The starting design was a helical minibinder of 82 residues, set against a bacterial ribosomal subunit interface protein mainly through its first and third helices.

Target sequence: MQIQINSDRNIQADERLAEFVRETLQNKLSRFADHVTRIEVHLSDENGHTKHDGNDKRCLLEARPEGMEPIAITEHAATVGQAVSGAADKMQRKLSSAIGKLRDKHTRAGSPDFSEPEAADPVDEVS

Starting binder sequence: SELEEKALRRLAIYLMPNSPEEAVKIYMSYLKDPKKFKKKLRDFLLSNMPELKKVKGYKKVVDMIVDKFIEDLRKEYKKELQ

Predicted starting complex, target first:
């Protein structure tokens, strides 16, 4: 899994931060490596003037899973480390959900067929 | 020690403020609920550095690392009050 890290000038993006980002994402997302070969990371600092209750650090993650829609998430936090950790958690949940839906489509997900006939028009019940 | 130094760097990246004002906010979170704050840091370390669990007596080692990090926060808090 390739991890590309971009940061703005207000974030000291040294080797220690890069190691933190790579290992955090690998520990949480490596189980999706069959679908995701690359993750882009964008780190930014809003200079303390944030409308997120002092959460002025931002982490944006973008994944382009094979055979699925691109996924982008954003997390704000008081520190870069917290923003990265929270973004990884969000991406883990998004990928888990997206891969589950992809499996349903490919593995003869009879749910749509049975669901639609049974719930053809739930709105009609209102009247 | 190499593992300990890595763990302290990870806690620093996770929590360390960019400014003295931020250090005060973080330390005040510790004062509100010290047990919850320490648990948050232990959980973070074990999630971020699963290799820590391979060390014999790792619970004690993790507690020592967390306590050292909190003492560093306390020093920054005291400097801001002066």
């Amino acid at each position: 899994m390739q991890i590309q890290i971009n940061s703005d000038r207000n974030i000291q993006a040294d080797e220690r931060l890069a190691e933190f980002v790579r290992e955090t994402l690998q520990n949480k997302l490596s189980r999706f490596a069959d679908h995701v070969t690359r993750i882009e990371v964008h780190l930014s600092d809003e200079n303390g003037h944030t409308k997120h209750d002092g959460n002025d650090k931002r982490c944006l993650l973008e994944a382009r899973p094979e055979g699925m829609e691109p996924i982008a998430i954003t997390e704000h936090a008081a520190t870069v480390g917290q923003a990265v950790s929270g973004a990884a958690d969000k991406m883990q949940r998004k990928l888990s959900s997206a891969i589950g839906k992809l499996r349903d489509k490919h593995t003869r997900a009879g749910s749509p067929d049975f669901s639609e006939p049974e719930a053809a028009d739930p709105v009609d019940e209102v009247s | 020690s190499e593992l300990e130094e890595k763990a302290l760097r990870r806690l620093a990246i996770y929590l360390m403020p960019n400014s003295p004002e931020e250090a005060v906010k973080i330390y005040m979170s510790y004062l509100k609920d010290p047990k919850k704050f320490k648990k948050k840091l232990r959980d973070f370390l074990l999630s971020n550095m699963p290799e820590l669990k391979k060390v014999k007596g790792y619970k004690k080692v993790v507690d020592m690392i967390v306590d050292k990090f909190i003492e560093d926060l306390r020093k920054e808090y005291k400097k801001e009050l002066q």

All structures and outcomes described here were computed from predictions of the interface, not measured.

From the binder's first helix, Arg10 and Ile13 rested on target Phe20, as did Phe44 from the third. Binder Lys6 and Arg10 formed salt bridges with target Glu23, and binder Arg9 with target Glu19. Binder Tyr14 lay against target Gln82 and Ser85, while binder Asn48 hydrogen-bonded to target Thr24 and Asn27. This design was the first reference, meaning the best design so far, from which each candidate was made and against which it was judged.

The first candidate combined R10D and K40T, and the result was poorer predicted binding. Binder Asp10 still touched target Phe20, but placed a negative charge beside target Glu23, where arginine had made a salt bridge. In the third helix, binder Thr40 gave up only a faint contact with target Gln82. Repulsion was the likelier cause, although the substitutions were not tested separately.

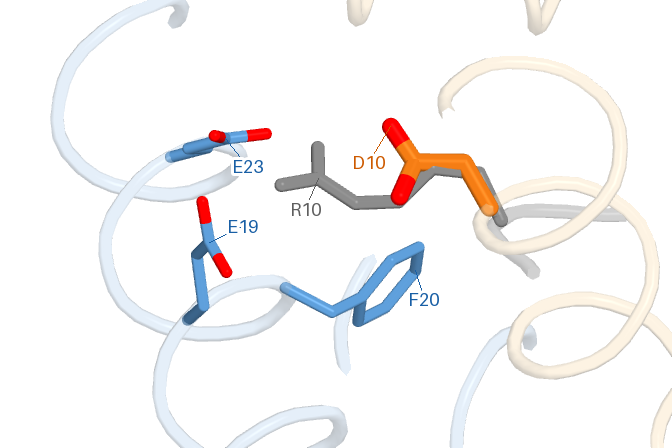
R10D near target Glu19, Phe20 and Glu23, with the old side chain gray, the new one orange and target residues blue. In every panel, a dashed line is a polar contact in that particular model; only those that persist from model to model count as bonds in the text.

Relative to the reference, R9E, R10W, Y14A and F44S were together predicted to be highly detrimental. No reliable binding arrangement emerged. The binder had lost the arginines that paired with target Glu19 and Glu23, along with the rings that lay on target Gln82, Ser85 and Phe20, and any of these losses could have mattered.

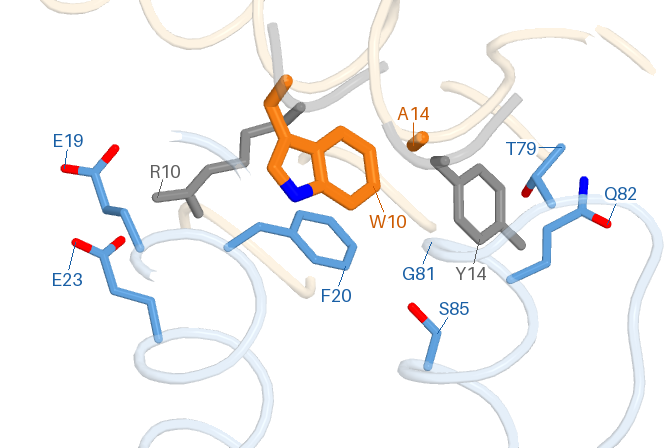
Y14A and R10W laid onto the reference pose, near target Phe20, Glu23, Gln82 and Ser85.

The set R9D, E22Y, K40H and N48Q could be called neutral for predicted binding. In a shifted pose, binder Asp9 paired with target Arg16, binder Lys6 took over target Glu19, and binder Gln48 reached target Phe20 while keeping the bond to Thr24. Binder Tyr22 and His40 made little contact, and the salt bridges from binder positions 22 and 10 disappeared. Gains and losses apparently balanced, and the reference was retained.

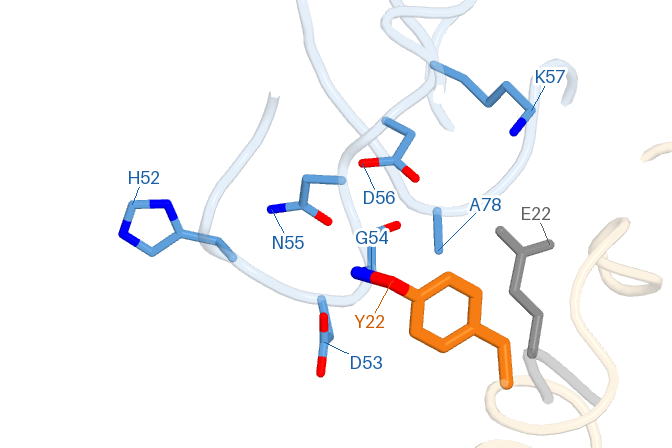
E22Y with target Asp53, Asp56, Lys57 and their neighbors.

With K6A, R9N, N18L and K40F, predicted affinity fell sharply. The binder could not be placed with confidence. Its Asn18 and Lys40 had only grazed the target, whereas its Lys6 and Arg9 had paired with target Glu23 and Glu19, so removing positive charge opposite that acidic patch was one plausible cause.

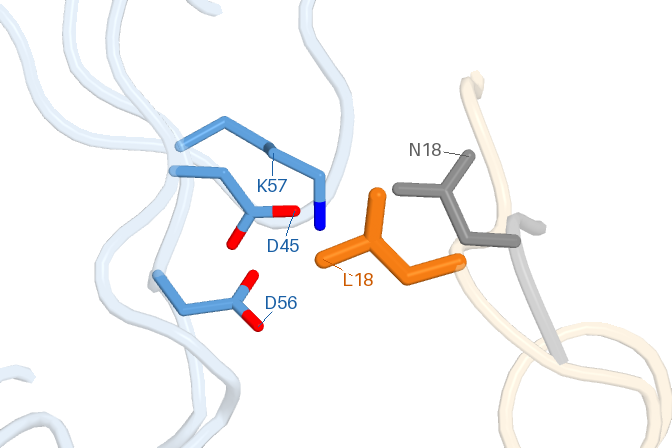
N18L laid onto the reference pose, beside target Asp45, Asp56 and Lys57.

The computed effect of M16Y was unfavorable. Binder Met16, in the loop after the first helix, had just brushed target Thr79. The tyrosine variant had no dependable pose, so its contacts could not explain the decline.

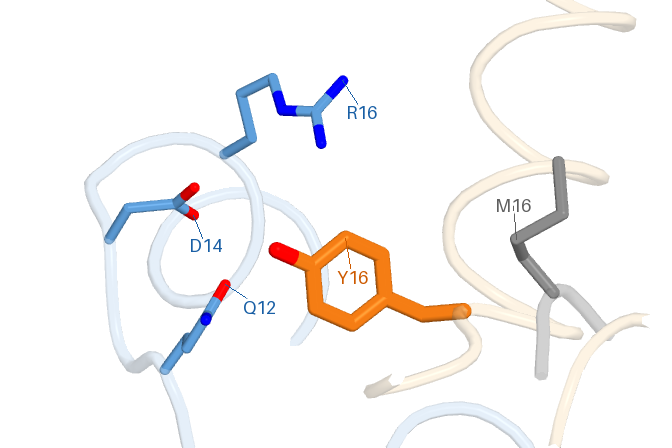
M16Y near target Gln12, Asp14 and Arg16.

For I13K with M16I, the verdict was much poorer predicted binding. Binder Ile13 had packed against target Arg16 and Phe20, and a charged lysine may have suited that partly nonpolar site badly. The new pose was uncertain, however, and the branched isoleucine in the loop could also have contributed.

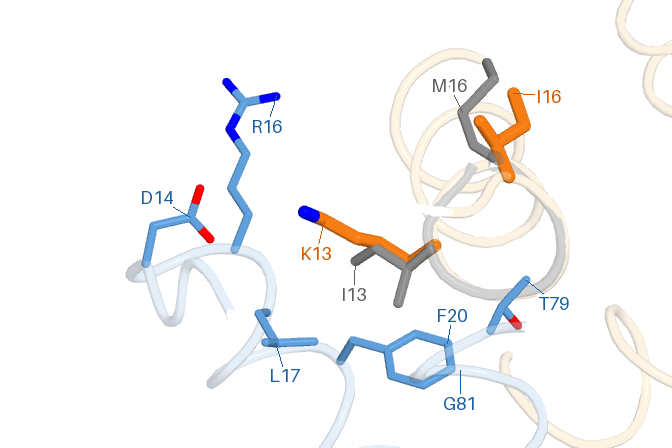
I13K and M16I near target Arg16, Leu17, Phe20 and Thr79.

Y14L with N18F was expected to be strongly detrimental compared with the reference. The model found no convincing placement. Leucine may have been unable to reproduce the broad contact of binder Tyr14 with target Gln82 and Ser85, while binder Phe18 put a nonpolar ring at a position near the charged target residues Asp45 and Lys57.

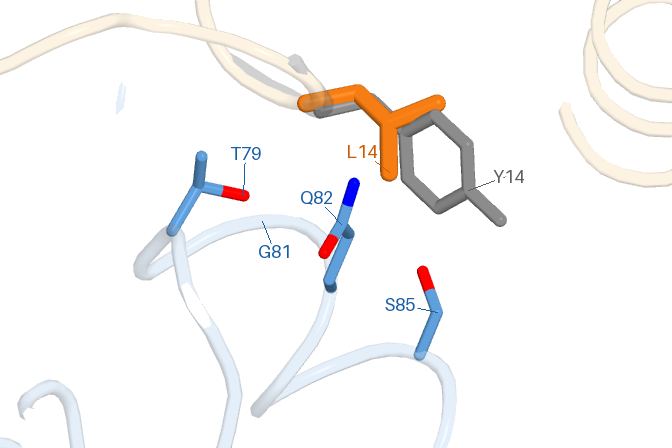
Y14L laid onto the reference pose, with target Thr79, Gly81, Gln82 and Ser85.

The combination L8M, R10M, L73F and E76R counted as a winner for predicted binding. Of these binder positions, only 10 touched the target steadily. Methionine gave up the salt bridge but lay across target Glu19, Phe20 and Glu23, where a flexible, uncharged chain could fit against both the ring and the glutamates' carbon atoms. Binder Lys6 and Asn48 also gained packing on target Glu23 and Thr24, respectively. The other substitutions might have acted through the binder's own fold, and all four passed into the new reference.

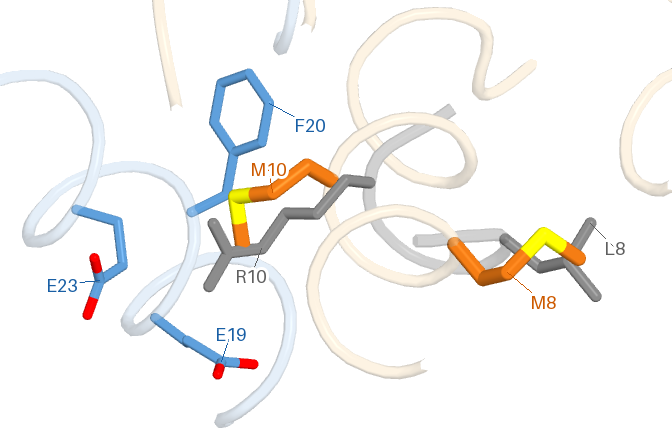
R10M and L8M, with target Glu19, Phe20 and Glu23.

As a result of I13G and N48A, predicted affinity rose. Both removed contacts: binder Gly13 lost the isoleucine's packing on target Arg16, Leu17 and Phe20, and binder Ala48 lost target Thr24 while keeping its backbone bond to target Asn27. Some packing by binder Lys6, Met10 and Pro50 went too. In exchange, binder Tyr14 bonded backbone to backbone with target Gln82, binder Met16 settled on target Leu17, and binder Asn18 bonded to the backbone of target Asn10. Smaller side chains seemingly let the loop approach the target. Both substitutions were carried forward.

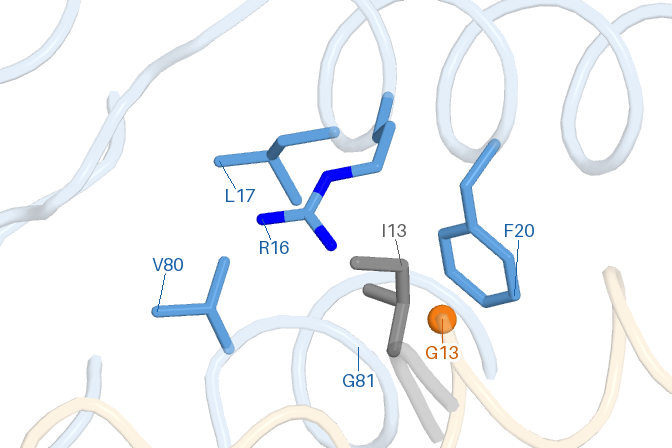
I13G among target Arg16, Leu17, Phe20, Val80 and Gly81.

R9M had an unfavorable effect on modelled binding. Arginine and methionine alike only skimmed target Glu19, so local contacts offered no explanation. Farther away, binder Met10 gained contact with target Thr24, and binder Asn18 lost a hydrogen bond to the backbone of target Gln12.

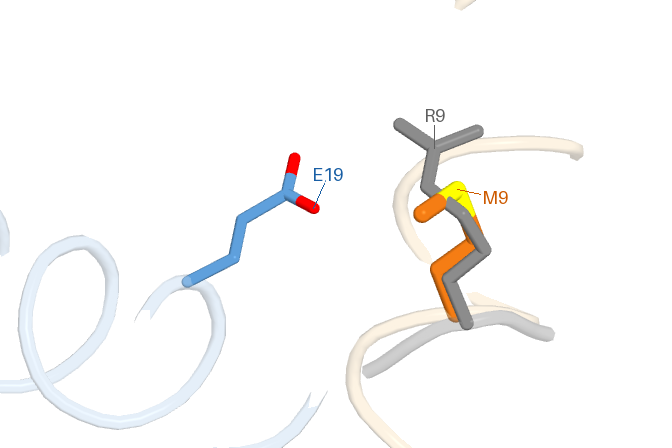
R9M beside target Glu19.

The net result of L15N with S47A was far weaker predicted binding. Binder position 15 stayed at the fringe of target Thr79 and Gln82, but Ala47, in the binder's third helix, lacked the hydroxyl that had bonded to target Lys28. The binder's loop also loosened, with Met16 leaving target Leu17 and Asn18 losing its bonds to target Gln12 and Asp45.

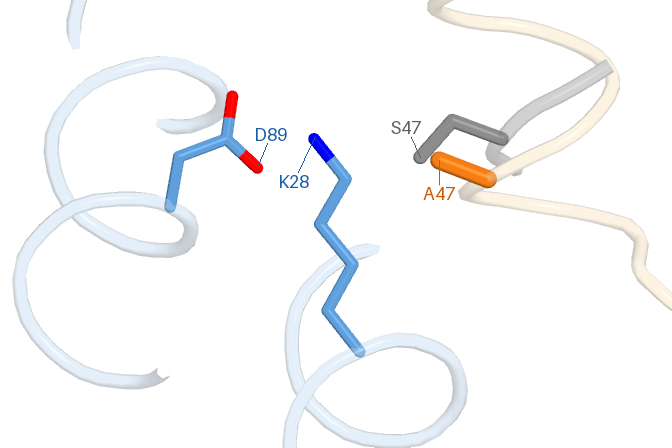
S47A with target Lys28 and Asp89.

Against the reference, G13T with E22Y was predicted to be detrimental. Binder Thr13 restored packing on target Leu17 and Phe20, while binder Tyr22 lost the salt bridge to target Lys57. The pose shifted, undoing the contacts that binder Tyr14, Met16 and Asn18 had gained with I13G and N48A. This reversal suggested that a side chain at position 13 held the loop away, although E22Y may have shared the blame.

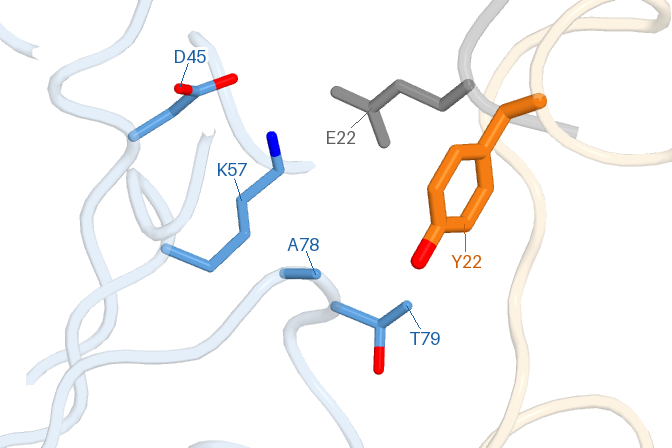
E22Y near target Asp45, Lys57, Ala78 and Thr79.

The candidate bearing K6N, G13Q, L15A and I26L lost by a wide margin in predicted binding. Its placement was unresolved. It removed the charge by which binder Lys6 paired with target Glu23, added bulk near target Phe20, shortened binder Leu15, and reshaped the second-helix residue that had rested on target Thr79. No single cause could be assigned.

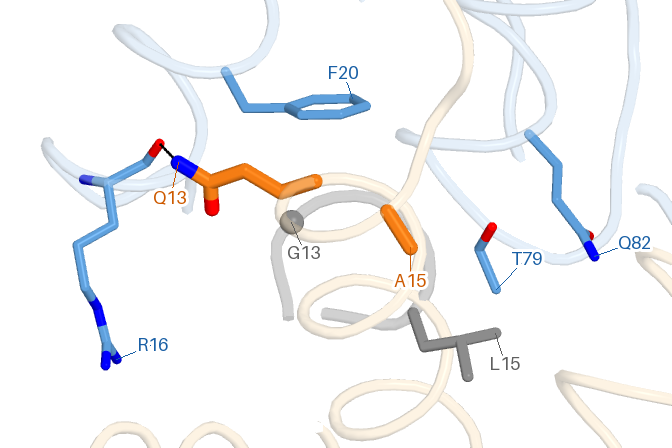
G13Q and L15A near target Arg16, Phe20, Thr79 and Gln82.

With L15H, N18S, F44G and S47W, much of the predicted affinity was lost. No trustworthy pose remained, but the old contacts suggested reasons. Serine was perhaps too short to replace binder Asn18 against target Asn10, Gln12 and Asp45. Glycine left no ring to cover target Phe20 and Ser85, and tryptophan put great bulk where a small serine had bonded to target Lys28.

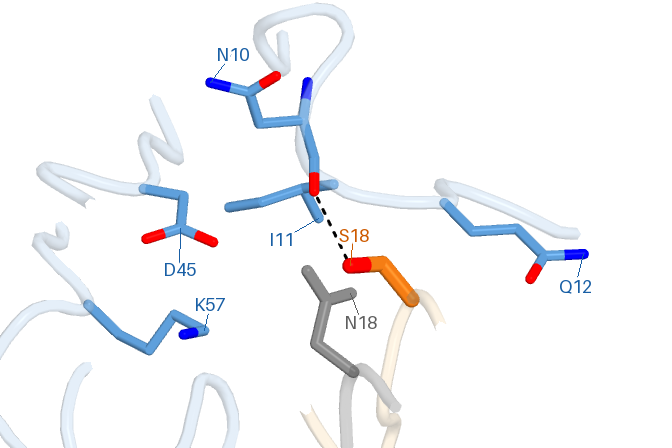
N18S among target Asn10, Ile11, Gln12, Asp45 and Lys57.

On its own, L15N had an unfavorable computed effect. Its marginal contact with target Thr79 and Gln82 persisted, yet binder Tyr14 lost its backbone-to-backbone bond with target Gln82, and binder Asn18 its bond to target Asp45. Leucine therefore probably helped to position the end of the first helix and the loop. The larger decline when S47A accompanied L15N implied that binder Ser47 also contributed.

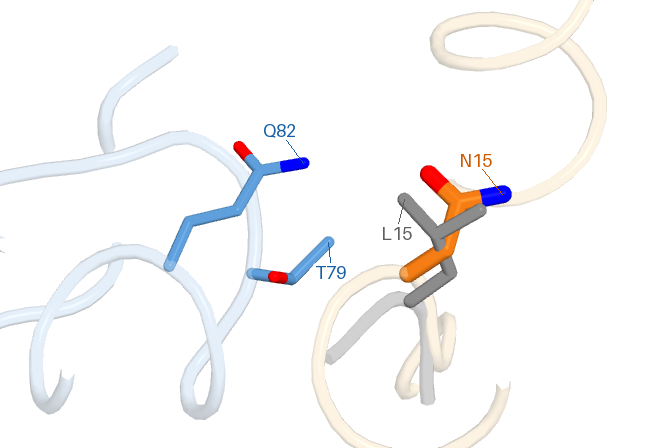
L15N beside target Thr79 and Gln82.

For M16Y, now made in the current reference, the outcome was improved predicted binding. Binder Met16 had lain against target Arg16 and Leu17. Tyrosine packed against target Asp14, Leu17 and Val80 and hydrogen-bonded to target Asp14 and the Gln12 backbone, its ring and hydroxyl suiting a site of mixed polarity. The same substitution had been unfavorable in the starting design, so the intervening changes had presumably brought the loop within reach of this site. Tyr16 joined the reference.

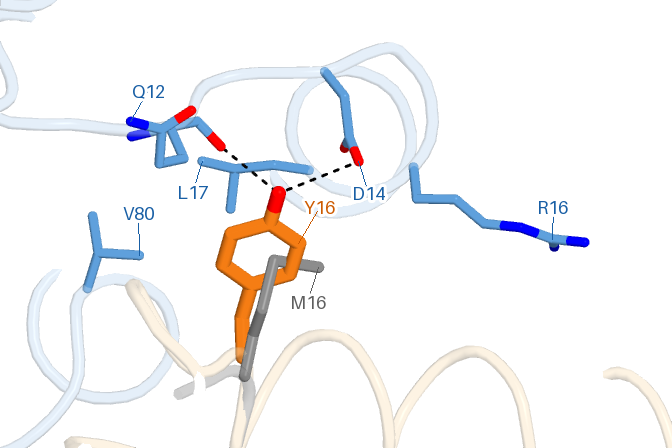
M16Y among target Gln12, Asp14, Arg16, Leu17 and Val80.

K6T, L15E, Y16W and A48G were together expected to be very detrimental to binding. The predicted complex was ill defined. Tryptophan was larger than binder Tyr16 and lacked its hydroxyl, threonine could not form a salt bridge with target Glu23, glutamate put a charge in place of binder Leu15, and glycine may have weakened the third helix. These possibilities could not be separated.

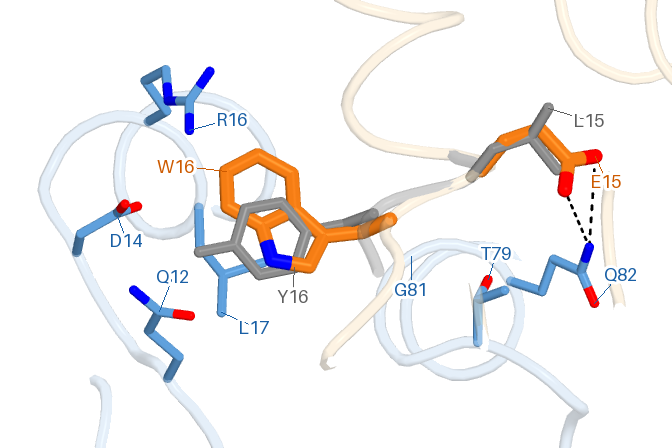
Y16W and L15E near target Gln12, Asp14, Leu17, Thr79 and Gln82.

G13F with Y16S was judged a heavy loser for predicted binding. Again the pose was unreliable. Phenylalanine probably crowded the space that binder Gly13 had left beside target Phe20 and Gly81, while serine could hardly replace the ring of binder Tyr16 against target Leu17 and Val80.

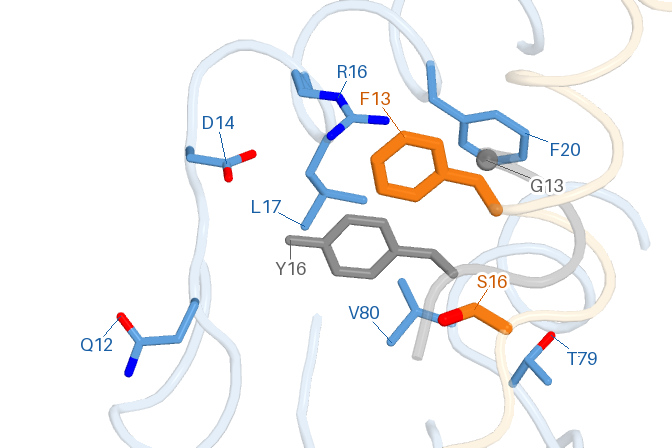
Y16S and G13F near target Asp14, Leu17, Phe20 and Val80.

As a result of N18E, predicted affinity dropped steeply. Binder Asn18 had hydrogen-bonded to target Asp45 and to the backbone at target Asn10 and Gln12, whereas glutamate retained only packing on target Ile11. Binder Tyr16 also lost its bond to target Gln12 and its packing on target Asp14 and Leu17. The likely reason was that the longer carboxylate side chain could not donate hydrogen bonds as the amide had, and would be repelled by target Asp45.

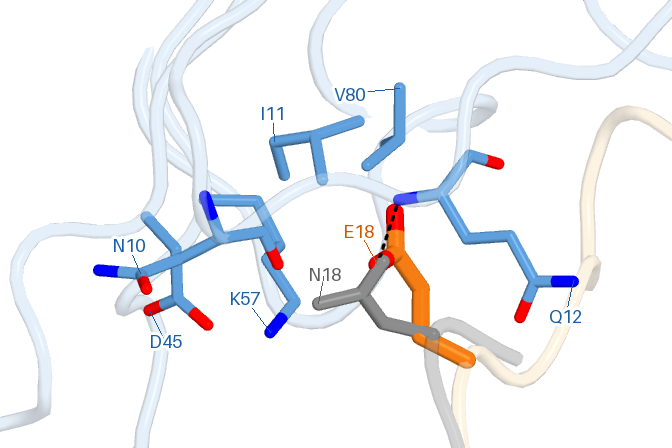
N18E with target Asn10, Ile11, Gln12, Asp45 and Lys57.

The best design overall carried L8M, R10M, I13G, M16Y, N48A, L73F and E76R. Its interface was modelled with confidence, and its predicted binding was far better than that of the starting design.

Final binder sequence: SELEEKAMRMLAGYLYPNSPEEAVKIYMSYLKDPKKFKKKLRDFLLSAMPELKKVKGYKKVVDMIVDKFIEDFRKRYKKELQ

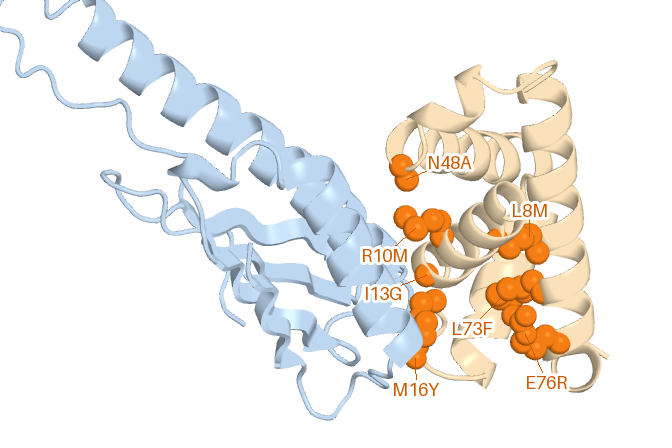
The whole final complex, with the target pale blue, the binder pale orange and side chains that differ from the start as orange spheres.

The predictions favored a binder that covered target Phe20 with nonpolar and aromatic side chains, here Met10, Tyr14 and Phe44, with the two rings also reaching target Ser85. They favored a closely seated binder loop, with tyrosine at 16 against target Asp14, Leu17 and Val80, and asparagine at 18 bonding to target Asp45 and the nearby backbone. That arrangement appeared to rely on a supporting leucine at binder position 15 and on small residues at 13 and 48, which were introduced together. Around this core, binder Lys6, Glu22 and Ser47 supplied polar partners for target Glu23, Lys57 and Lys28, respectively.

The predictions disfavored acidic residues at binder positions 10 and 18, bulk at 13, asparagine at 15, methionine in place of Arg9, and removal of the interface rings or the Ser47 hydroxyl. The evidence was most direct at positions 9, 15, 16 and 18, where substitutions were tested alone, and elsewhere rested on combinations.